The starting design is a 64-residue minibinder that lays its first strand alongside a strand of the target, phosphopantetheine adenylyltransferase from an Acidimicrobiia bacterium, while its first helix leans against a target helix. All structures and effects described here are computed, not measured.

Target: MTTALCPGSFDPPTNGHIDVIRRTARFADRIVVGVVGNPSKRAMFTPERRVELFDAVIAGWTDNDVHIEVIAHDGLVVDLVESHDIDVIVKGLRGTIDFENEQRMAHMNSTMVEVETLFLPTSPEVSFISSSLVREIATLGGSVDHLVPPPVRQAIGETR

Starting design: MKKYKFVFVLLDFSEEEAKEQGEIFALMYKKANPNIKITKIEIIKKKGYYLARIYAETDDDLLQ

The backbones of binder V7 and V9 hydrogen-bond to that of target F119. Binder F6 and F8, with M28, Y29 and A32 from the helix, gather around target F99, while binder V9 and L11 face target L120. At the edges, binder K5 and R53 form salt bridges with target E116, and binder D12 with target R26. Each mutant is built on the best design so far, the baseline, and compared with it.

The first mutant is V9H/L11Y. In the binder's first strand, V9 touches target F27, L118 and L120, and L11 lies against target R23, R26 and L120. The mutant comes out far behind in the prediction and cannot be placed reliably on the target. Larger, more polar rings probably fit this greasy patch poorly, though either mutation could be responsible.

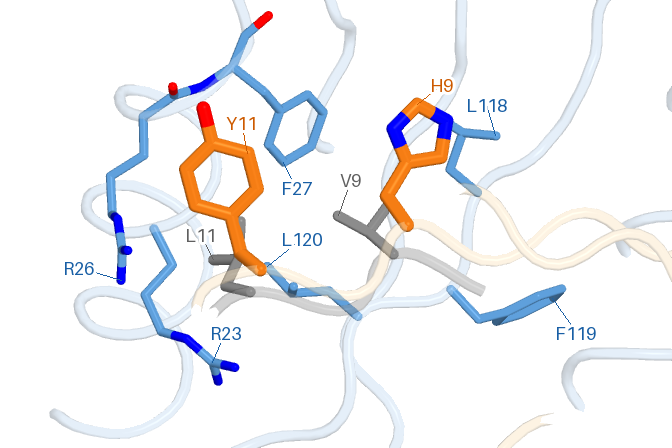
V9H/L11Y laid onto the earlier pose near target F27, L118 and L120, with old side chains gray, new ones orange and target residues blue. Throughout, dashed lines are the polar contacts of just the one model drawn; the discussion ignores those that don't recur across predictions.

F25Y/A56Y changes a helix residue that rests on target P121 and a third-strand residue with no stable target contact. It is predicted to improve binding, and both mutations enter the baseline. Y25 stays on P121, and Y56 hydrogen-bonds to target Q103. Binder K5 also gains a backbone hydrogen bond to Q103, and binder M28 meets target T96. Tyrosine's reach at 56 is a plausible explanation, but the two mutations are not separated.

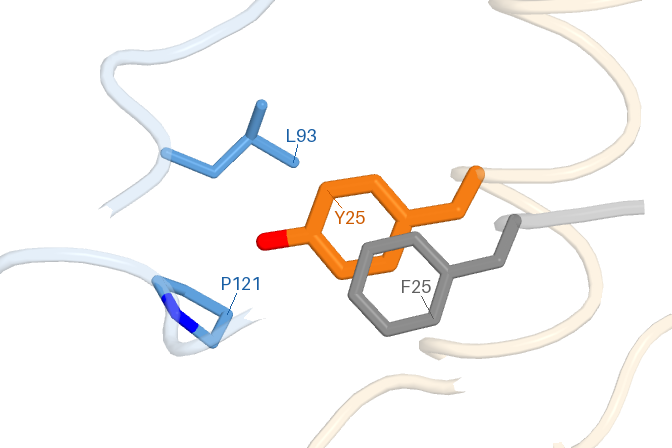
F25Y beside target L93 and P121.

In A32V/L63F, the old residues are marginal: A32, in the helix, grazes target E100, and L63, in the tail, now only brushes target Q103 and R104. The prediction is essentially unchanged, so the baseline stays. V32 finds no lasting partner, and F63 settles against target R104 and H107 without any net benefit to the pair.

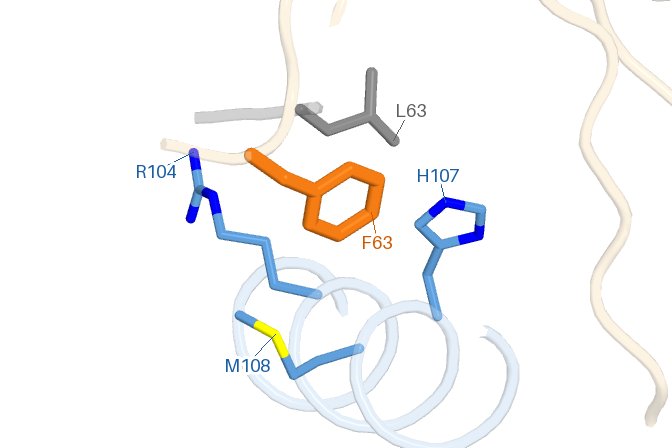
L63F near target R104, H107 and M108, with the old binder laid onto the new pose.

Y4S/R53H replaces a first-strand tyrosine lying against target H107 and the third-strand arginine paired with target E116. It comes out level with the baseline and is not kept. S4 just skims target Q103 and H107, and H53 makes no persistent contact. Both original interactions seem dispensable here, perhaps because they lie at the rim.

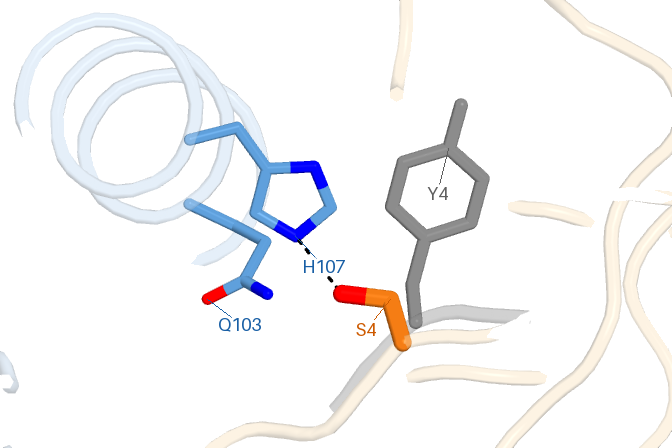
Y4S beside target Q103 and H107.

N33Y alters a loop residue just past the helix, in light contact with target E100. This mutant is expected to be a weaker binder. Yet Y33 lies against target F99 and E100 and hydrogen-bonds to the E100 backbone, so the contacts do not explain the loss. Asparagine may suit the turn out of the helix better.

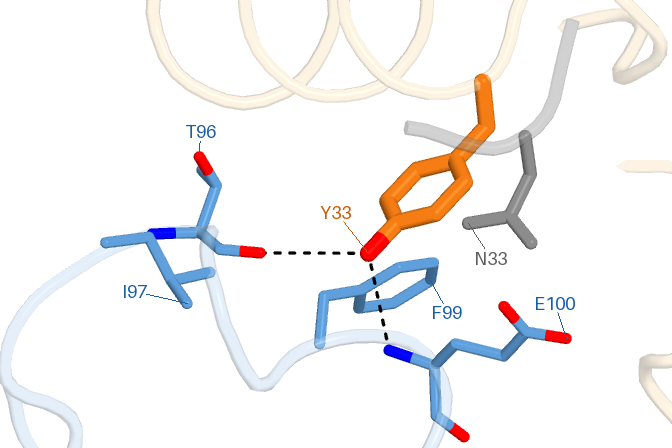
N33Y with target T96, I97, F99 and E100.

L11V/L63Y shortens the leucine against target R23, R26 and L120 and puts a ring in place of the one brushing target Q103 and R104. The pair is predicted to impair binding severely, and no dependable binding mode emerges. Since the similar phenylalanine was tolerated at 63, suspicion falls on V11, which may be too short to fill the leucine's place.

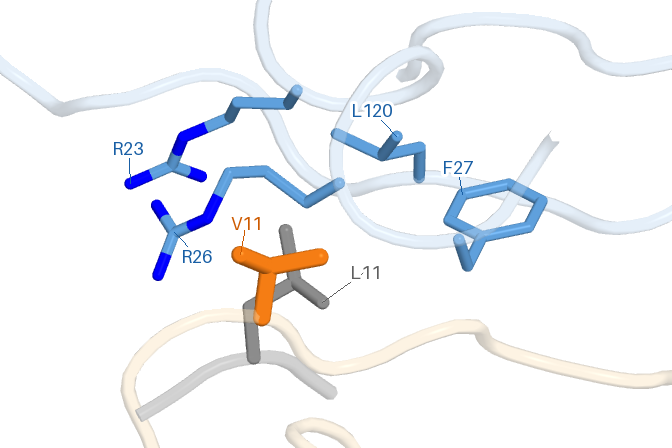
L11V with target R23, R26, F27 and L120.

F6A/L51M removes a ring that contacts target F99, Q103 and F119, and changes a third-strand leucine that grazes target L118. Predicted binding hardly moves, and neither mutation is retained. A6 keeps only a faint contact with F119, while M51 sits more fully on L118. Either the ring matters less than it appears to, or methionine makes up for it.

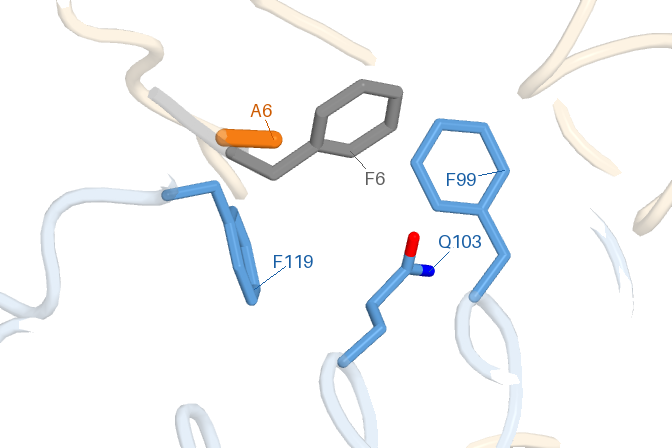
F6A with target F99, Q103 and F119.

F6Q/M28L changes the same phenylalanine together with the helix methionine that touches target T96. Here the prediction falls far behind the baseline. Q6 retains only target F119, and L28 loses hold of the target. Given the alanine result, the missing ring alone is an unlikely cause. A polar amide among aromatic rings, the lost methionine contact, or both may be costly.

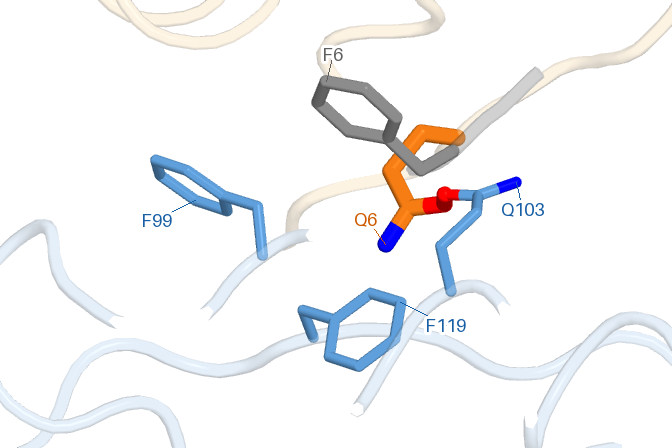
F6Q with target F99, Q103 and F119.

F8N replaces a first-strand ring nestled among target L93, F99, F119 and P121. The result is expected to be a much weaker binder, with no trustworthy placement. This single mutation makes a clean case for the importance of F8: a small polar amide presumably cannot fill that hydrophobic hollow.

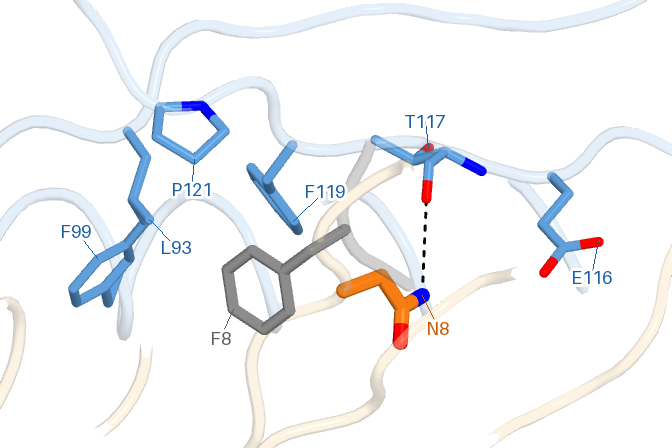
F8N among target L93, F99, F119 and P121.

In V7N/G48K, the valine lies against target E116 and L118 and pairs with the F119 backbone, while the loop glycine has no regular partner. The mutant comes out ahead in the prediction and becomes the baseline. N7 keeps the pairing and the L118 contact, adding hydrogen bonds to E116 and the backbone of target T117. K48 brushes target R26 and F27, and binder R53 loses its salt bridge. An amide plausibly suits this polar edge, although lysine may share the credit.

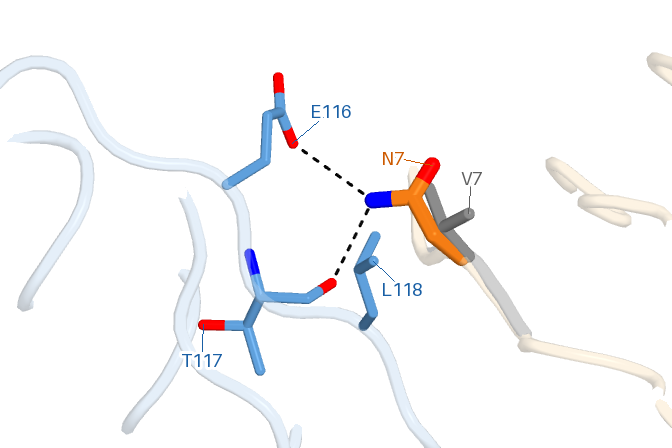
V7N beside target E116, T117 and L118.

L63M changes the tail leucine, which in this baseline rests on target H107 and M108. There is no appreciable predicted effect, and leucine stays. M63 touches the same residues, suggesting that the spot accepts more than one hydrophobic shape.

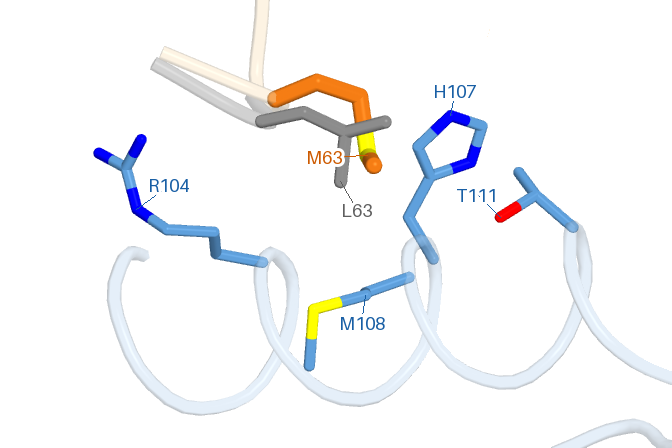
L63M with target R104, H107, M108 and T111.

K5F/F6Y alters neighbours in the first strand. K5 has a salt bridge to target E116 and a backbone hydrogen bond to target Q103, and F6 contacts Q103 and target F119. Together the mutations are predicted to impair binding. F5 keeps the backbone bond but merely leans on E116, and Y6 touches target F99 and F119. Trading a charge pair for a ring beside a carboxylate may be the cost, even though binder R53 regains its bridge and binder D61 gains a backbone hydrogen bond to target R104.

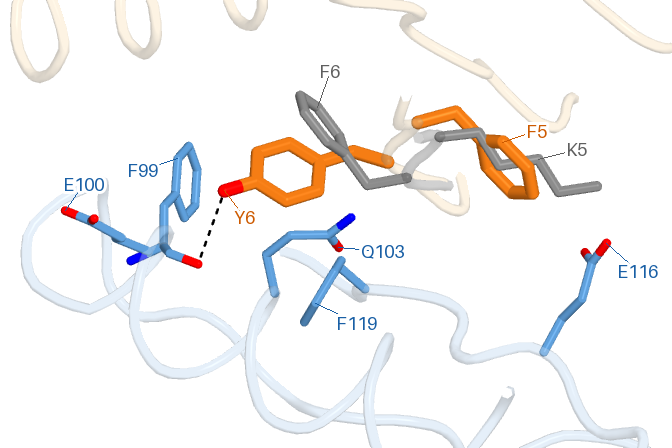
K5F/F6Y with target F99, Q103, E116 and F119.

L51V/Q64M involves residues that only skim the target, L51 at L118 and the terminal Q64 at R104. It comes out behind in the prediction. V51 still grazes L118, M64 has no consistent contact, and binder L62 loses a backbone hydrogen bond to R104. A loosened tail could account for this, but the evidence is thin.

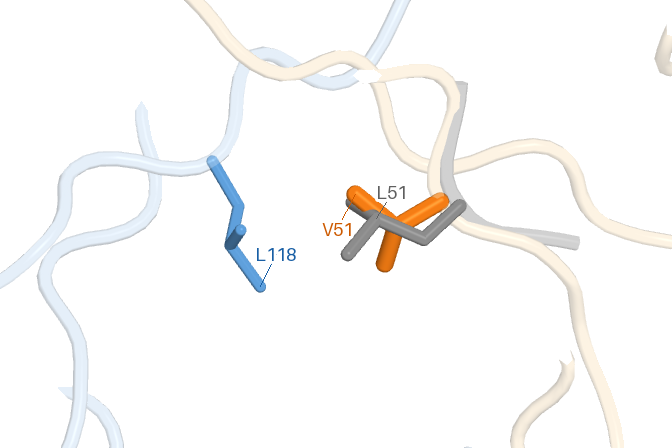
L51V beside target L118.

L63K puts a charge in place of the leucine on target H107 and M108. A weaker binder is expected. K63 does not stay on the target, and binder L62 again loses its bond to target R104, while the salt bridge from binder R53 returns. With methionine tolerated here, the likely problem is a positive charge on a partly hydrophobic surface near R104.

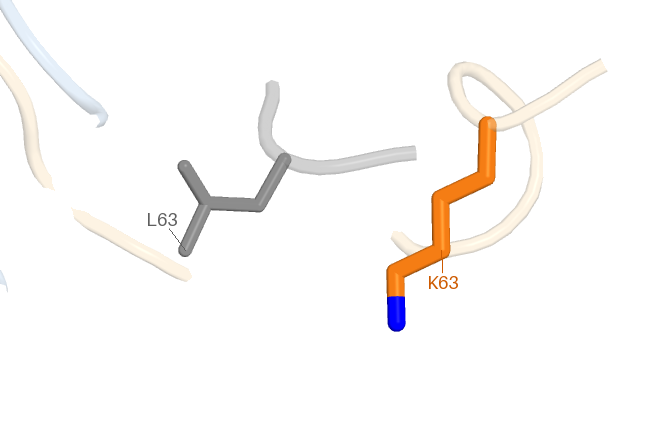
L63K, with the old binder laid onto the new pose and no target residue close enough to draw.

L10F enlarges a first-strand residue that has no sustained target contact. The mutation is predicted to impair binding. F10 does reach target P121, so the contacts offer no explanation, though the ring might disturb the binder's own packing.

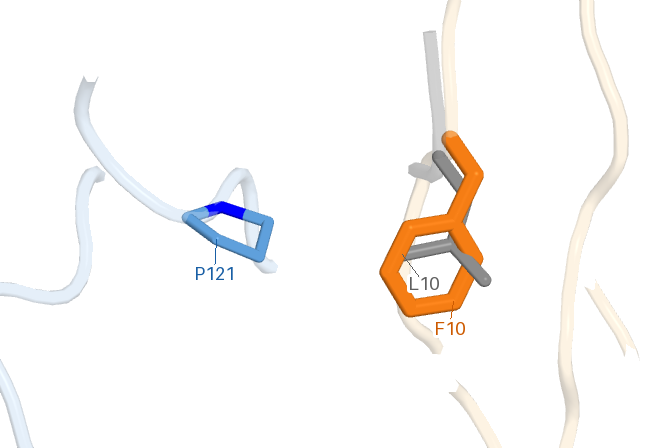
L10F beside target P121.

D12L replaces the aspartate at the end of the first strand, which forms a salt bridge with target R26. It comes out ahead in the prediction and is carried forward. L12 rests on target P121, and the pose shifts as though the strand had slid along its partner. Binder F6 takes over target H107 from Y4, and N7 takes over the backbone bond to target Q103 from K5. Binder V9 reaches target E116 as K5 loses its salt bridge, and binder L11 now pairs with the target F119 backbone. The gain probably reflects this whole rearrangement as well as the new hydrophobic contact.

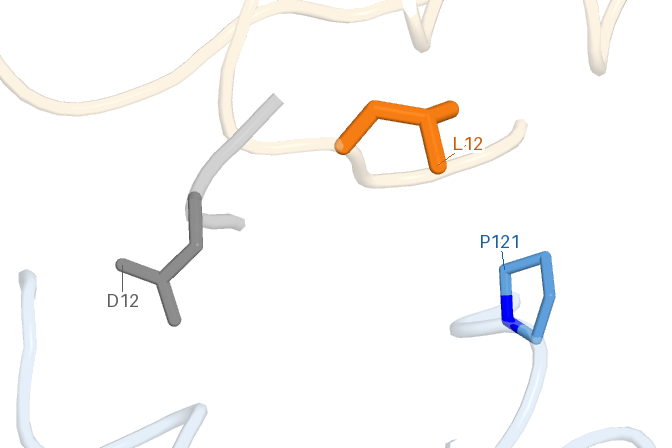
D12L beside target P121, with the old binder laid onto the new pose.

F8Y/L11H acts on this shifted interface, where F8 touches target F99 and F119, and L11 sits among target F27, V90, L118 and L120. The mutant is expected to be a far weaker binder, and its position on the target is unresolved. Both mutations bring polar atoms into hydrophobic surroundings, and either could be the cause.

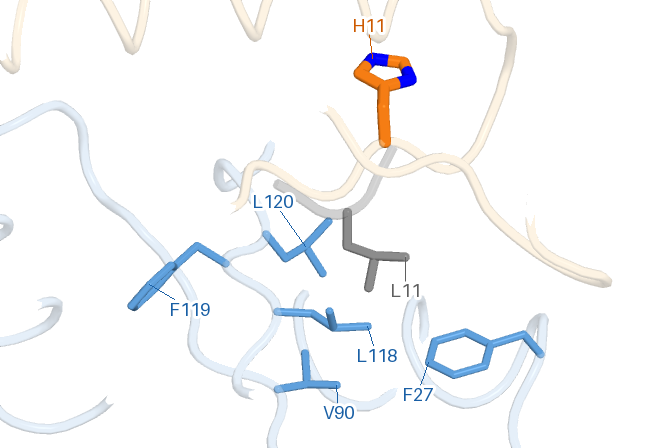
L11H laid onto the earlier pose among target F27, V90, L118, F119 and L120.

F6Y/Y25L changes the ring now against target H107 and the helix tyrosine spanning target L93, G95 and P121. The prediction is about even, so the baseline is kept. Y6 stays on H107, L25 holds only L93, and binder F8 loses contact with target F119. Position 25 apparently can manage without a ring, at least alongside Y6.

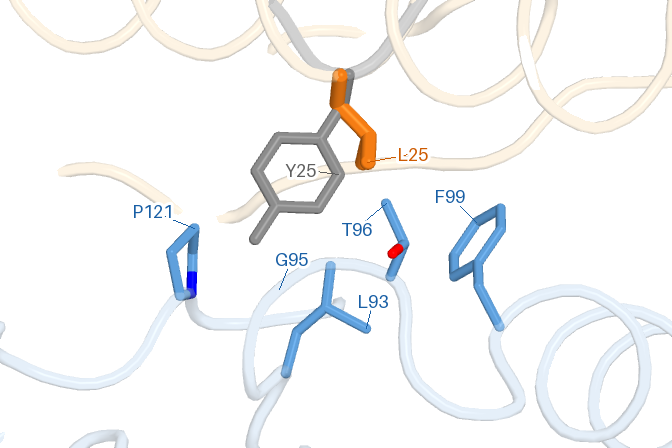
Y25L with target L93, G95, T96, F99 and P121.

The best design overall therefore carries V7N/D12L/F25Y/G48K/A56Y. It has a confidently modelled interface and comes out far ahead of the start in the prediction.

Final design: MKKYKFNFVLLLFSEEEAKEQGEIYALMYKKANPNIKITKIEIIKKKKYYLARIYYETDDDLLQ

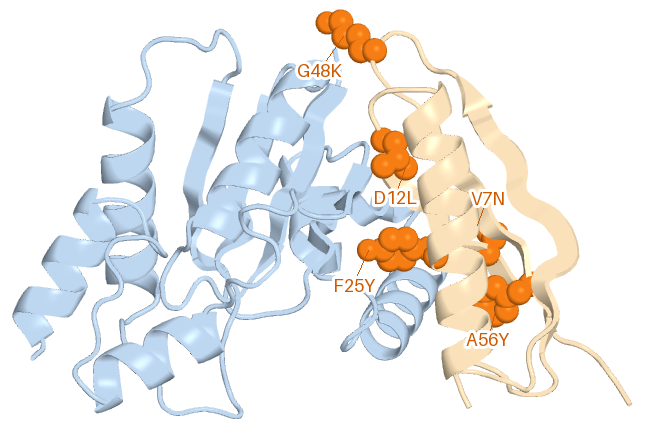
The final complex, with the target pale blue, the binder pale orange and the side chains that differ from the start as orange spheres.

The predictions favor a binder strand that pairs with the backbone of target F119 and offers hydrophobic side chains on both faces. Binder F8, against target F99 and F119, has the clearest support. Binder L11, beside V9 on the target F27/L118/L120 patch, also looks important: every replacement fared badly, though always with a second mutation. Leucine is favored over aspartate at binder position 12, near target P121, and an uncharged hydrophobic residue suits position 63, on target H107 and M108. N7 with K48, and Y25 with Y56, are favored as pairs, while binder positions 4 and 53 seem forgiving, and 6 can accept alanine or tyrosine in some combinations. The predictions argue against polar side chains in the hydrophobic centre, lysine at 63, and added rings at 10 or 33, where new contacts come with weaker predicted binding.